Designing a minibinder against a thioesterase, mutation by mutation

The target is a thioesterase from an unclassified member of the Rhodospirillaceae, and the sequence may be just one domain of the protein.

Target sequence: MTKSIETFRGGVFPWEIDIMGHMNVRHYTAKYDDATLQLFGALGLTVAYFKEQDRGMAAVQQNTTYGRELLAGDLIEIKSEILEAGERKIKFLHRMYECLGGDEASTCEITGVHIDRTLRRSTPFPAYIRDKALELSKE

The starting binder has 86 residues: DPERLRFAGFSKRELRQFLRQFAMELREYLRMNPRFYRRIRRALGLTDADFDGLSRKELLEVYYRYNERQYGNPSNFFRIFREFLQ

The two are predicted to dock like this:
């Protein structure tokens, strides 16, 4: 059924609109970045964790689809799910909905790699984070 | 209930807060972006004086008319704002 969690709620504002009257691609990306941080928080990958453990997450692949245009004044939400949970990486999916009509306006699939910032290479997730990611990846 | 709106996770209070925020942000954006401000004025045949002193509701109506004129398909949320700003 669903293992998705809400990772963003907001609206589309006038400064986010291009000359064609639609939300610009960069603002989809900005909202997906916010959703990613929220999803990371749910896994324990918080700002405090990254700073204290000297860790990071690096996006190594992103695939975005744009299904319908979004207009100034639209209310949106993003629901996110873990698709795959690996030792050193996670693949996750953001689905962006226009709230009034319920339409899926866009999706963003991301593969993120857990980084040791001192060594500048991938490193395994701590067990408690990996376990949480596996838990969220179940149907 | 005719006052209830089916927005995923948004209450009527949250929708009113969004409308107030939208109007406030729009007013600020117009001040900071003269090209955008002129585009709206010209599209609607308005003067600087017509824009001065607009209430929140009036500003949202102007923006709704602009979107309707320029794009033909303004957000359905603007149709709802009238119910929440009265």
């Amino acid at each position: 059924m669903t293992k998705s969690i809400e990772t963003f709620r907001g609206g589309v504002f006038p400064w986010e609109i291009d000359i064609m009257g639609h939300m610009n691609v960069r603002h989809y990306t900005a909202k997906y970045d916010d959703a990613t941080l929220q999803l990371f928080g749910a896994l324990g990958l918080t700002v405090a964790y990254f700073k204290e453990q000297d860790r990071g997450m690096a996006a190594v692949q992103q695939n975005t689809t744009y299904g319908r245009e979004l207009l100034a004044g639209d209310l949106i939400e993003i629901k996110s799910e873990i698709l795959e949970a690996g030792e050193r990486k996670i693949k996750f999916l953001h689905r962006m909905y226009e709230c009034l009509g319920g339409d899926e306006a866009s999706t963003c699939e991301i593969t993120g790699v857990h980084i040791d910032r001192t060594l500048r290479r991938s490193t395994p997730f701590p067990a408690y984070i990996r376990d949480k990611a596996l838990e969220l990846s179940k149907e | 209930d005719p006052e209830r709106l089916r927005f995923a996770g948004f209450s009527k209070r949250e929708l009113r807060q969004f409308l107030r925020q939208f109007a406030m942000e729009l007013r600020e954006y117009l001040r900071m972006n003269p090209r955008f401000y002129r585009r709206i004025r010209r599209a609607l045949g308005l003067t600087d004086a017509d824009f001065d002193g607009l209430s929140r509701k009036e500003l949202l109506e102007v923006y709704y008319r602009y979107n309707e004129r320029q794009y033909g398909n303004p957000s359905n949320f603007f149709r709802i704002f009238r119910e929440f700003l009265q």

The site spans the target's strand and loops from Arg9 to Gly21, including a short helical stretch, along with its segments from Arg68 to Leu75 and Glu98 to Gly101.

Nothing here is measured in a lab: structures and outcomes alike are computed. Each candidate carries mutations to the binder and is compared with the parent sequence, the best design up to that point.

Would phenylalanine 36 to tyrosine be preferred over the parent sequence? Prediction: no, neither is expected to bind better. Neither ring makes steady contact with the target from the binder's third helix, so the added hydroxyl probably has little to do. The parent sequence stays.

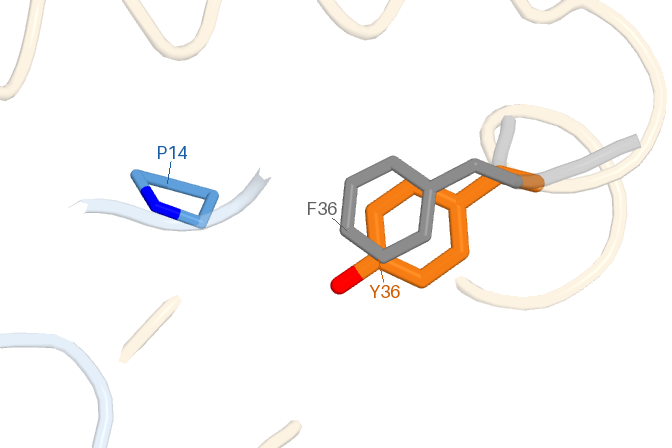
Phenylalanine 36 to tyrosine near the target's Pro14, with the old side chain gray, the new one orange and target residues blue. The close-ups each come from a single predicted structure, whose polar contacts are dashed; the text goes by what most predictions agree on, which may be fewer bonds.

What is the expected outcome of phenylalanine 10 to glycine, phenylalanine 18 to leucine, leucine 26 to aspartate and phenylalanine 78 to methionine? Prediction: binding is likely much impaired, and the candidate has no reliable pose. All four original side chains touch the target, with the binder's Phe18 lying across target Gly11, Phe13, Gly73 and Leu75. Losing that packing while putting a charge beside target Pro14 is a plausible cause.

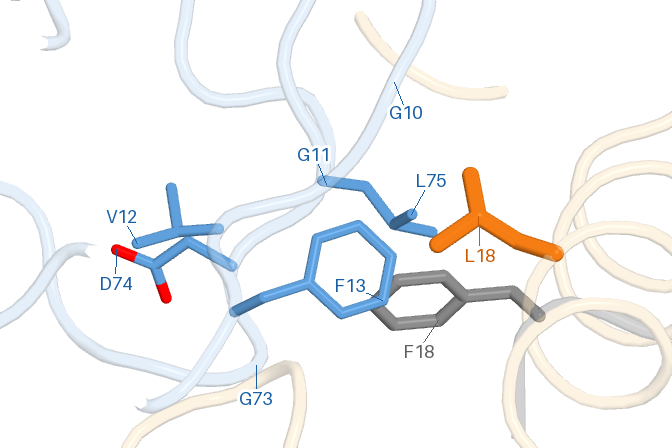
Phenylalanine 18 to leucine, overlaid on the parent's pose by target Gly11, Phe13, Gly73 and Leu75.

Does predicted binding rise after aspartate 1 to serine, phenylalanine 10 to tryptophan and phenylalanine 77 to valine? Prediction: yes, it rises. In its binder loop, the larger Trp10 keeps target Arg9, Leu75 and Cys99 and also reaches Gly10. The binder's Val77 still meets target Gly73 and Leu75, and its Leu15 now touches that same leucine. Its Ser1 has no steady contact. The credit cannot be divided, and all three mutations enter the parent sequence.

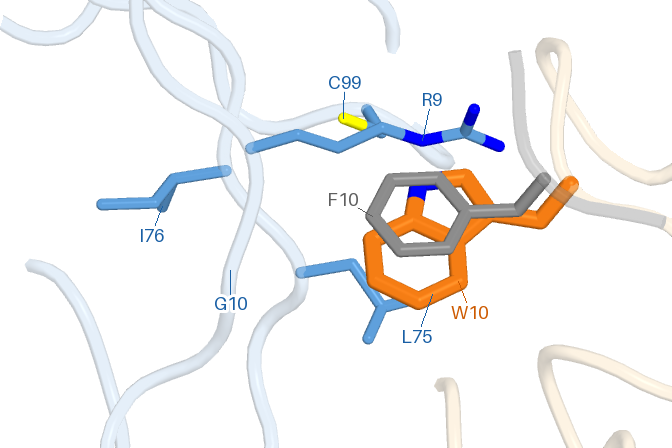
Phenylalanine 10 to tryptophan beside target Arg9, Gly10, Leu75 and Cys99.

Is predicted binding better after asparagine 67 to glutamine, or not? Prediction: better, yes. The asparagine, in the binder's fourth helix, has no steady partner, whereas glutamine hydrogen bonds to the backbone of target Ala72. One extra methylene seems to bring the amide within reach. The binder's Ser75 also gains a bond to the backbone of target Gly73. This becomes the parent sequence.

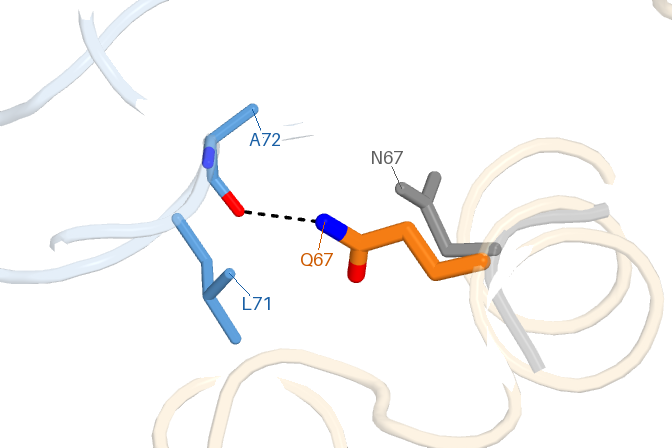
Asparagine 67 to glutamine beside target Leu71 and Ala72.

Would arginine 20 to histidine, glutamine 21 to glutamate, asparagine 73 to glutamine and phenylalanine 81 to alanine be preferred? Prediction: no, expected binding is about equal. Binder position 20 stays out of contact, Glu21 still rests on target Phe13, and the binder's Gln73 sits more firmly against target Leu71. However, binder position 81 lets go of target Leu100, and Ser75 loses its bond to target Gly73. Gains and losses may cancel, and the parent sequence stays.

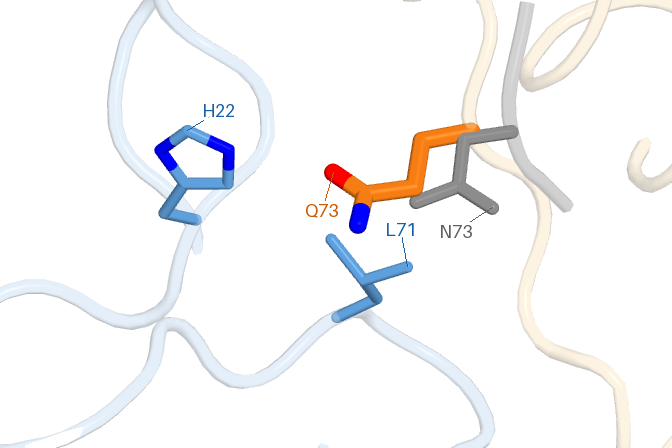
Asparagine 73 to glutamine by target His22 and Leu71.

What should we expect from glutamate 25 to glutamine, tyrosine 71 to leucine, asparagine 73 to aspartate and phenylalanine 78 to alanine? Prediction: binding is likely much impaired. The binder's Gln25 keeps target Phe13, but its residue 71 leaves target Met20 and Gly21 for Leu71. Binder positions 73 and 78 fall out of contact, and Ser75 loses its bonds to the backbone of target Gly73 and Asp74. Removing two rings may loosen this whole side of the interface.

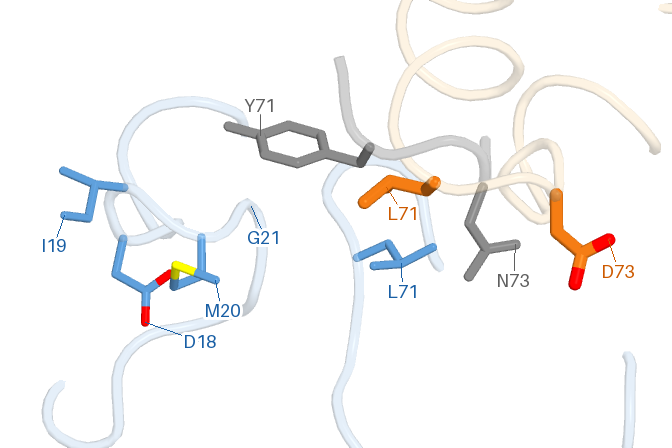
Tyrosine 71 to leucine and asparagine 73 to aspartate near target Met20, Gly21 and Leu71.

Does predicted binding rise after lysine 12 to arginine, glutamine 21 to glutamate and asparagine 73 to glutamine? Prediction: no, it falls. Binder position 12 remains out of contact, 21 remains on target Phe13, and 73 only grazes target Leu71, as before. The contacts do not explain the drop, and the last two mutations also appear in an earlier neutral candidate.

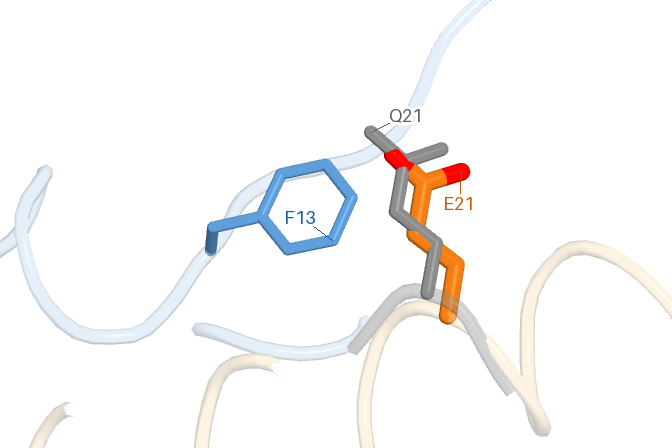
Glutamine 21 to glutamate against target Phe13.

Is predicted binding better after phenylalanine 18 to leucine, phenylalanine 22 to leucine, tyrosine 29 to isoleucine and glutamine 67 to phenylalanine? Prediction: no, it is far worse, with no dependable placement on the target. The three original rings line the binder's second helix and cover target Phe13, Pro14, Trp15 and Gly73. Smaller, branched side chains probably cover that surface poorly, and a phenylalanine side chain cannot hydrogen bond to target Ala72.

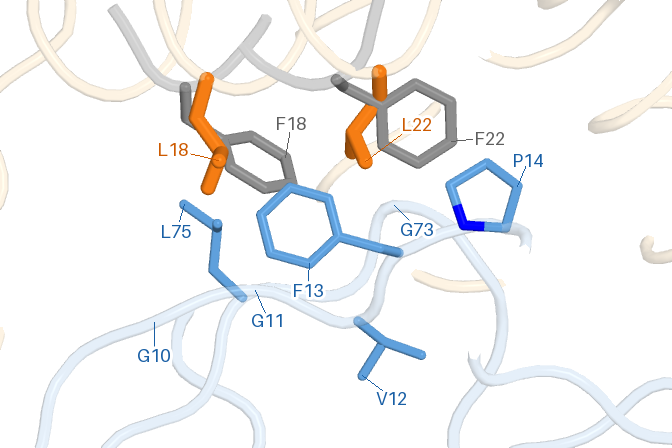
Phenylalanines 18 and 22 to leucine by target Gly11, Phe13, Pro14 and Gly73.

Would tryptophan 10 to leucine, phenylalanine 22 to aspartate, glutamate 25 to aspartate and tyrosine 71 to phenylalanine be preferred? Prediction: no, the parent sequence is expected to bind far better, and the candidate's pose is uncertain. All four positions touch the target in the parent. The leading suspect is binder position 22, where a carboxylate replaces a ring nestled against target Phe13, Pro14, Ala72 and Gly73, a largely nonpolar patch.

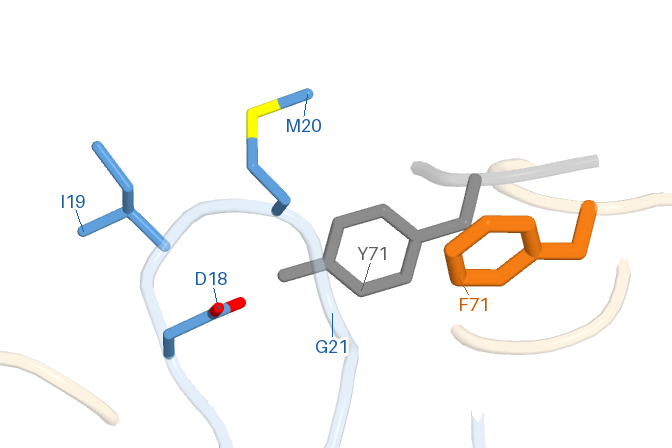
Tyrosine 71 to phenylalanine, overlaid on the parent's pose by target Ile19, Met20 and Gly21.

What is the expected outcome of leucine 60 to isoleucine? Prediction: binding is likely comparable. Neither isomer steadily touches the target from the binder's fourth helix. The binder's Phe78 picks up target Ala72 without evident benefit, so the parent sequence stays.

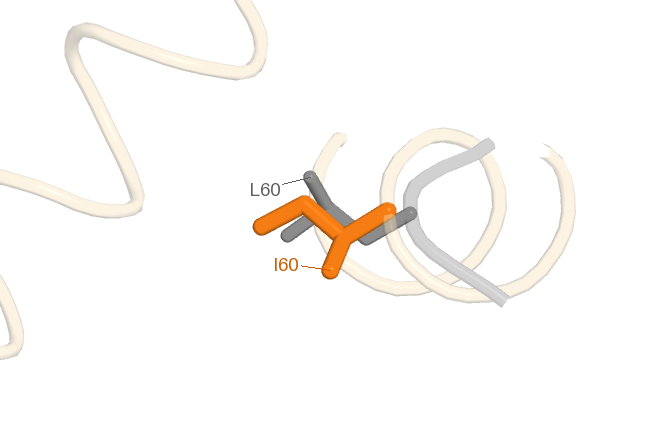
Leucine 60 to isoleucine, with no target residue close enough to draw.

Does predicted binding rise after alanine 8 to valine, phenylalanine 18 to valine and valine 77 to leucine? Prediction: no, it falls sharply, and no convincing pose emerges. In the parent, the binder's Ala8 touches target Cys99, and its Val77 fits against target Gly73, Asp74, Leu75 and Leu100. Extra bulk may crowd both spots, while valine probably cannot fill the space left by the binder's Phe18.

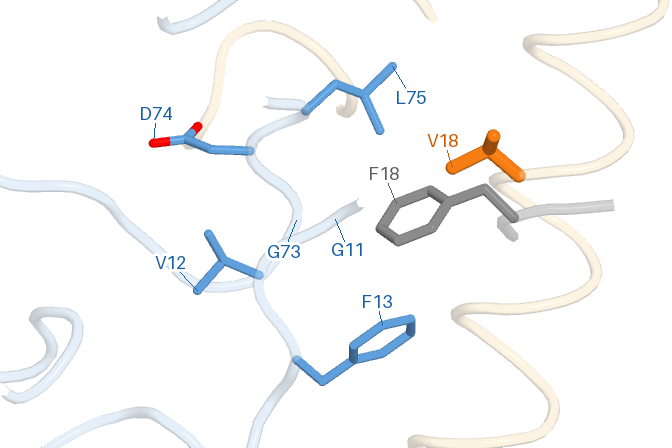
Phenylalanine 18 to valine by target Gly11, Phe13, Gly73 and Leu75.

Is predicted binding better after glycine 53 to lysine, arginine 56 to glutamate, valine 77 to phenylalanine and phenylalanine 81 to alanine? Prediction: no, it is far worse. Binder positions 53 and 56 stay off the interface. Its Phe77 keeps target Gly73 and Leu75 but misses Asp74 and Leu100, and its Ala81 misses that leucine too. The bond from binder Ser75 to target Gly73 also goes. A ring may fit position 77 less well than valine, though effects on the binder's fold could contribute.

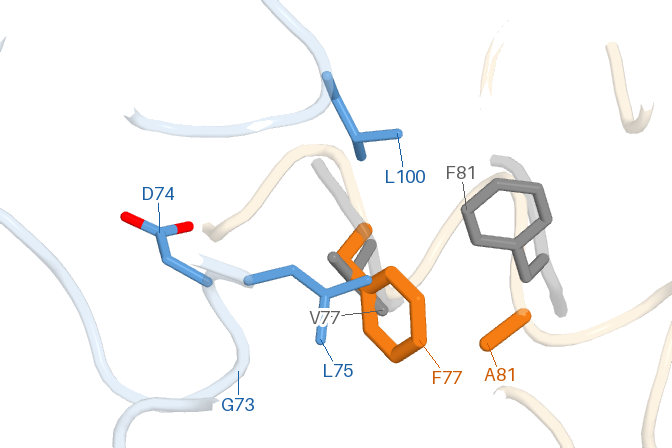
Valine 77 to phenylalanine and phenylalanine 81 to alanine by target Gly73, Asp74, Leu75 and Leu100.

Would leucine 15 to serine, glutamine 21 to methionine and serine 75 to asparagine be preferred? Prediction: no, the parent sequence is expected to bind far better, and the candidate cannot be placed reliably. In the parent, the binder's Leu15 brushes target Leu75, its Gln21 rests on target Phe13, and its Ser75 hydrogen bonds to target Gly73 and Asp74. Asparagine may be too large for that close polar fit, and losing the leucine could weaken the binder's own packing.

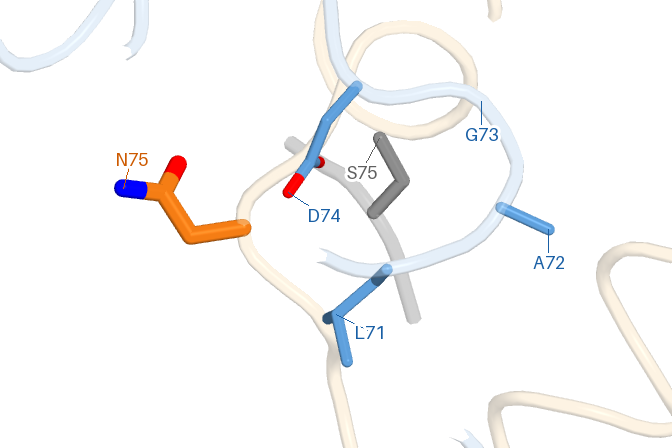
Serine 75 to asparagine, overlaid on the parent's pose by target Ala72, Gly73 and Asp74.

What should we expect from tryptophan 10 to alanine, glutamate 28 to arginine, tyrosine 63 to phenylalanine and proline 74 to tyrosine? Prediction: binding is likely improved. The binder's Ala10 only skims target Arg9, Leu75 and Leu100, but its Glu14, Leu15 and Phe18 gain target Leu75, Leu100 and Asp74, respectively. Removing the big ring may let the second helix settle closer. Binder position 28 stays out of contact, 63 keeps target Ala72, and 74 still grazes target Leu71. No mutation is isolated, and all four enter the parent sequence.

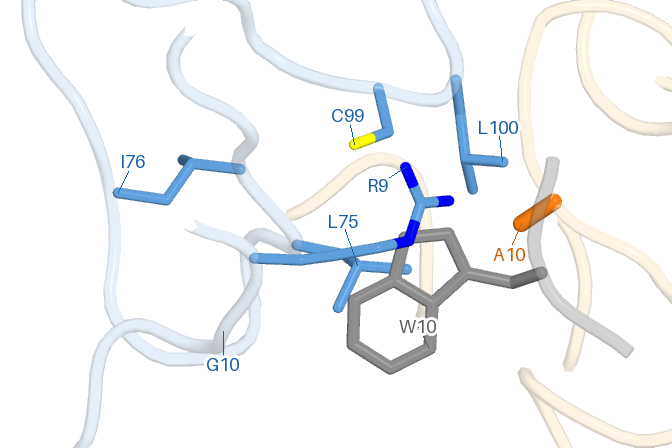
Tryptophan 10 to alanine by target Arg9, Leu75, Cys99 and Leu100.

Does predicted binding rise after alanine 10 to tryptophan, asparagine 76 to arginine and phenylalanine 78 to leucine? Prediction: no, it falls. The binder's Trp10 lies against target Arg9, Gly10 and Leu75, but the contacts just gained by the second helix vanish, which fits the idea that the ring holds that helix away. Despite its positive charge, binder Arg76 loses the asparagine's hydrogen bond to target Glu98. Binder Leu78 keeps target Gly73.

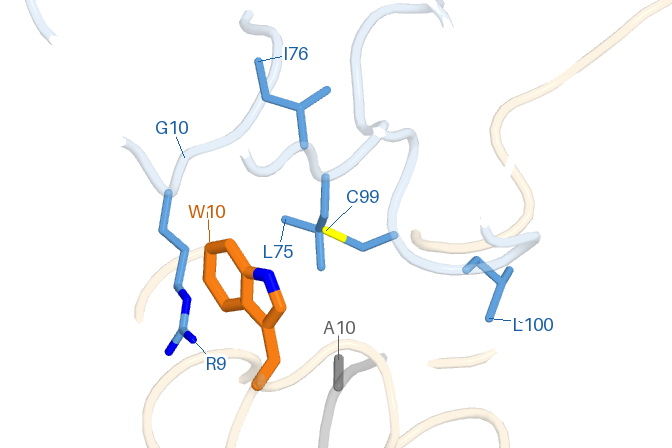
Alanine 10 to tryptophan by target Arg9, Gly10, Leu75 and Leu100.

Is predicted binding better after glycine 9 to aspartate, or not? Prediction: no, it is worse. The binder's Gly9 hydrogen bonds through its backbone to target Arg9, while aspartate makes only glancing contact despite the opposite charge. The loop may need a backbone shape that glycine adopts more easily. A new bond from binder Tyr71 to the backbone of target Ile19 does not compensate.

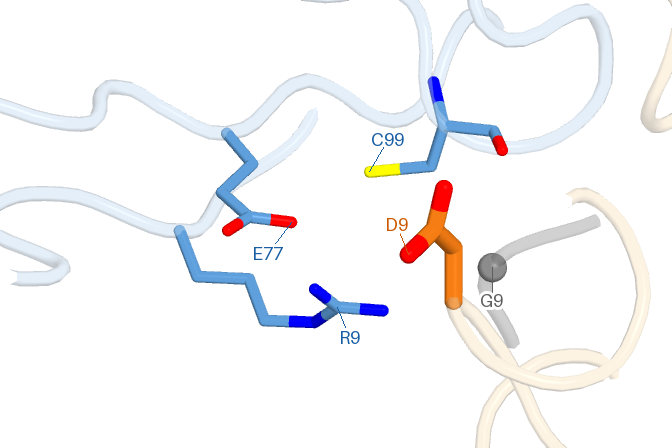
Glycine 9 to aspartate near target Arg9, Glu77 and Cys99.

Would tyrosine 71 to phenylalanine be preferred over the parent sequence? Prediction: no, neither is expected to bind better. Both rings lie against target Met20 and Gly21, so the hydroxyl appears dispensable. This suggests that the other mutations drive the loss in the earlier candidate carrying this swap. The parent sequence stays.

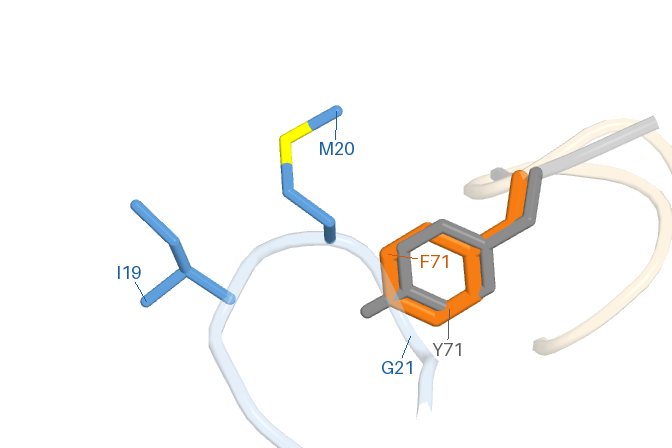
Tyrosine 71 to phenylalanine against target Ile19, Met20 and Gly21.

The best design overall is the candidate that introduces alanine 10. It has a confidently modelled interface and is predicted to bind far better than the start, from which it differs at Ser1, Ala10, Arg28, Phe63, Gln67, Tyr74 and Val77.

Final sequence: SPERLRFAGASKRELRQFLRQFAMELRRYLRMNPRFYRRIRRALGLTDADFDGLSRKELLEVFYRYQERQYGNYSNVFRIFREFLQ

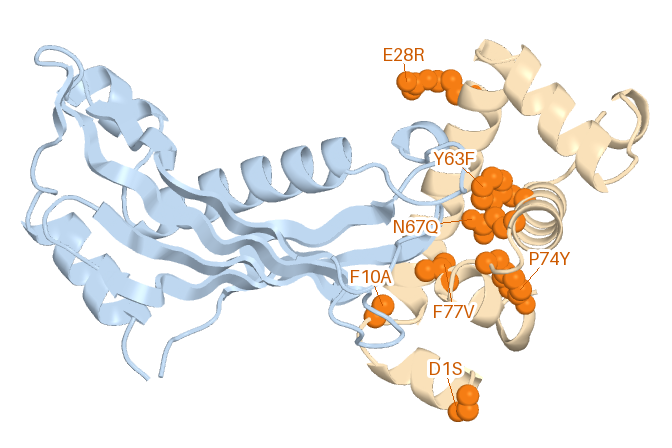
The final complex, with the target pale blue, the binder pale orange and side chains that differ from the start as orange spheres.

For this target, the predictions favor an aromatic face, with binder Phe18, Phe22 and Tyr29, helped by Leu26, covering the target's Phe13, Pro14, Trp15 and Gly73. They favor a ring at binder position 71, either tyrosine or phenylalanine, over target Met20 and Gly21. Compact side chains at binder positions 10 and 77 appear to suit the region around target Leu75 and Leu100, though that evidence comes from combined mutations.

The favored polar contacts depend on reach and shape. The clearest cases are binder Gln67 bonding to the backbone of target Ala72, and binder Gly9 bonding to target Arg9, which also forms a salt bridge with binder Glu14. The best design also keeps Ser75 against target Gly73 and Asp74, and Asn76 against target Glu98. The predictions argue against shrinking the central rings, putting aspartate on the nonpolar face, or giving up a well-placed hydrogen bond just to pair opposite charges.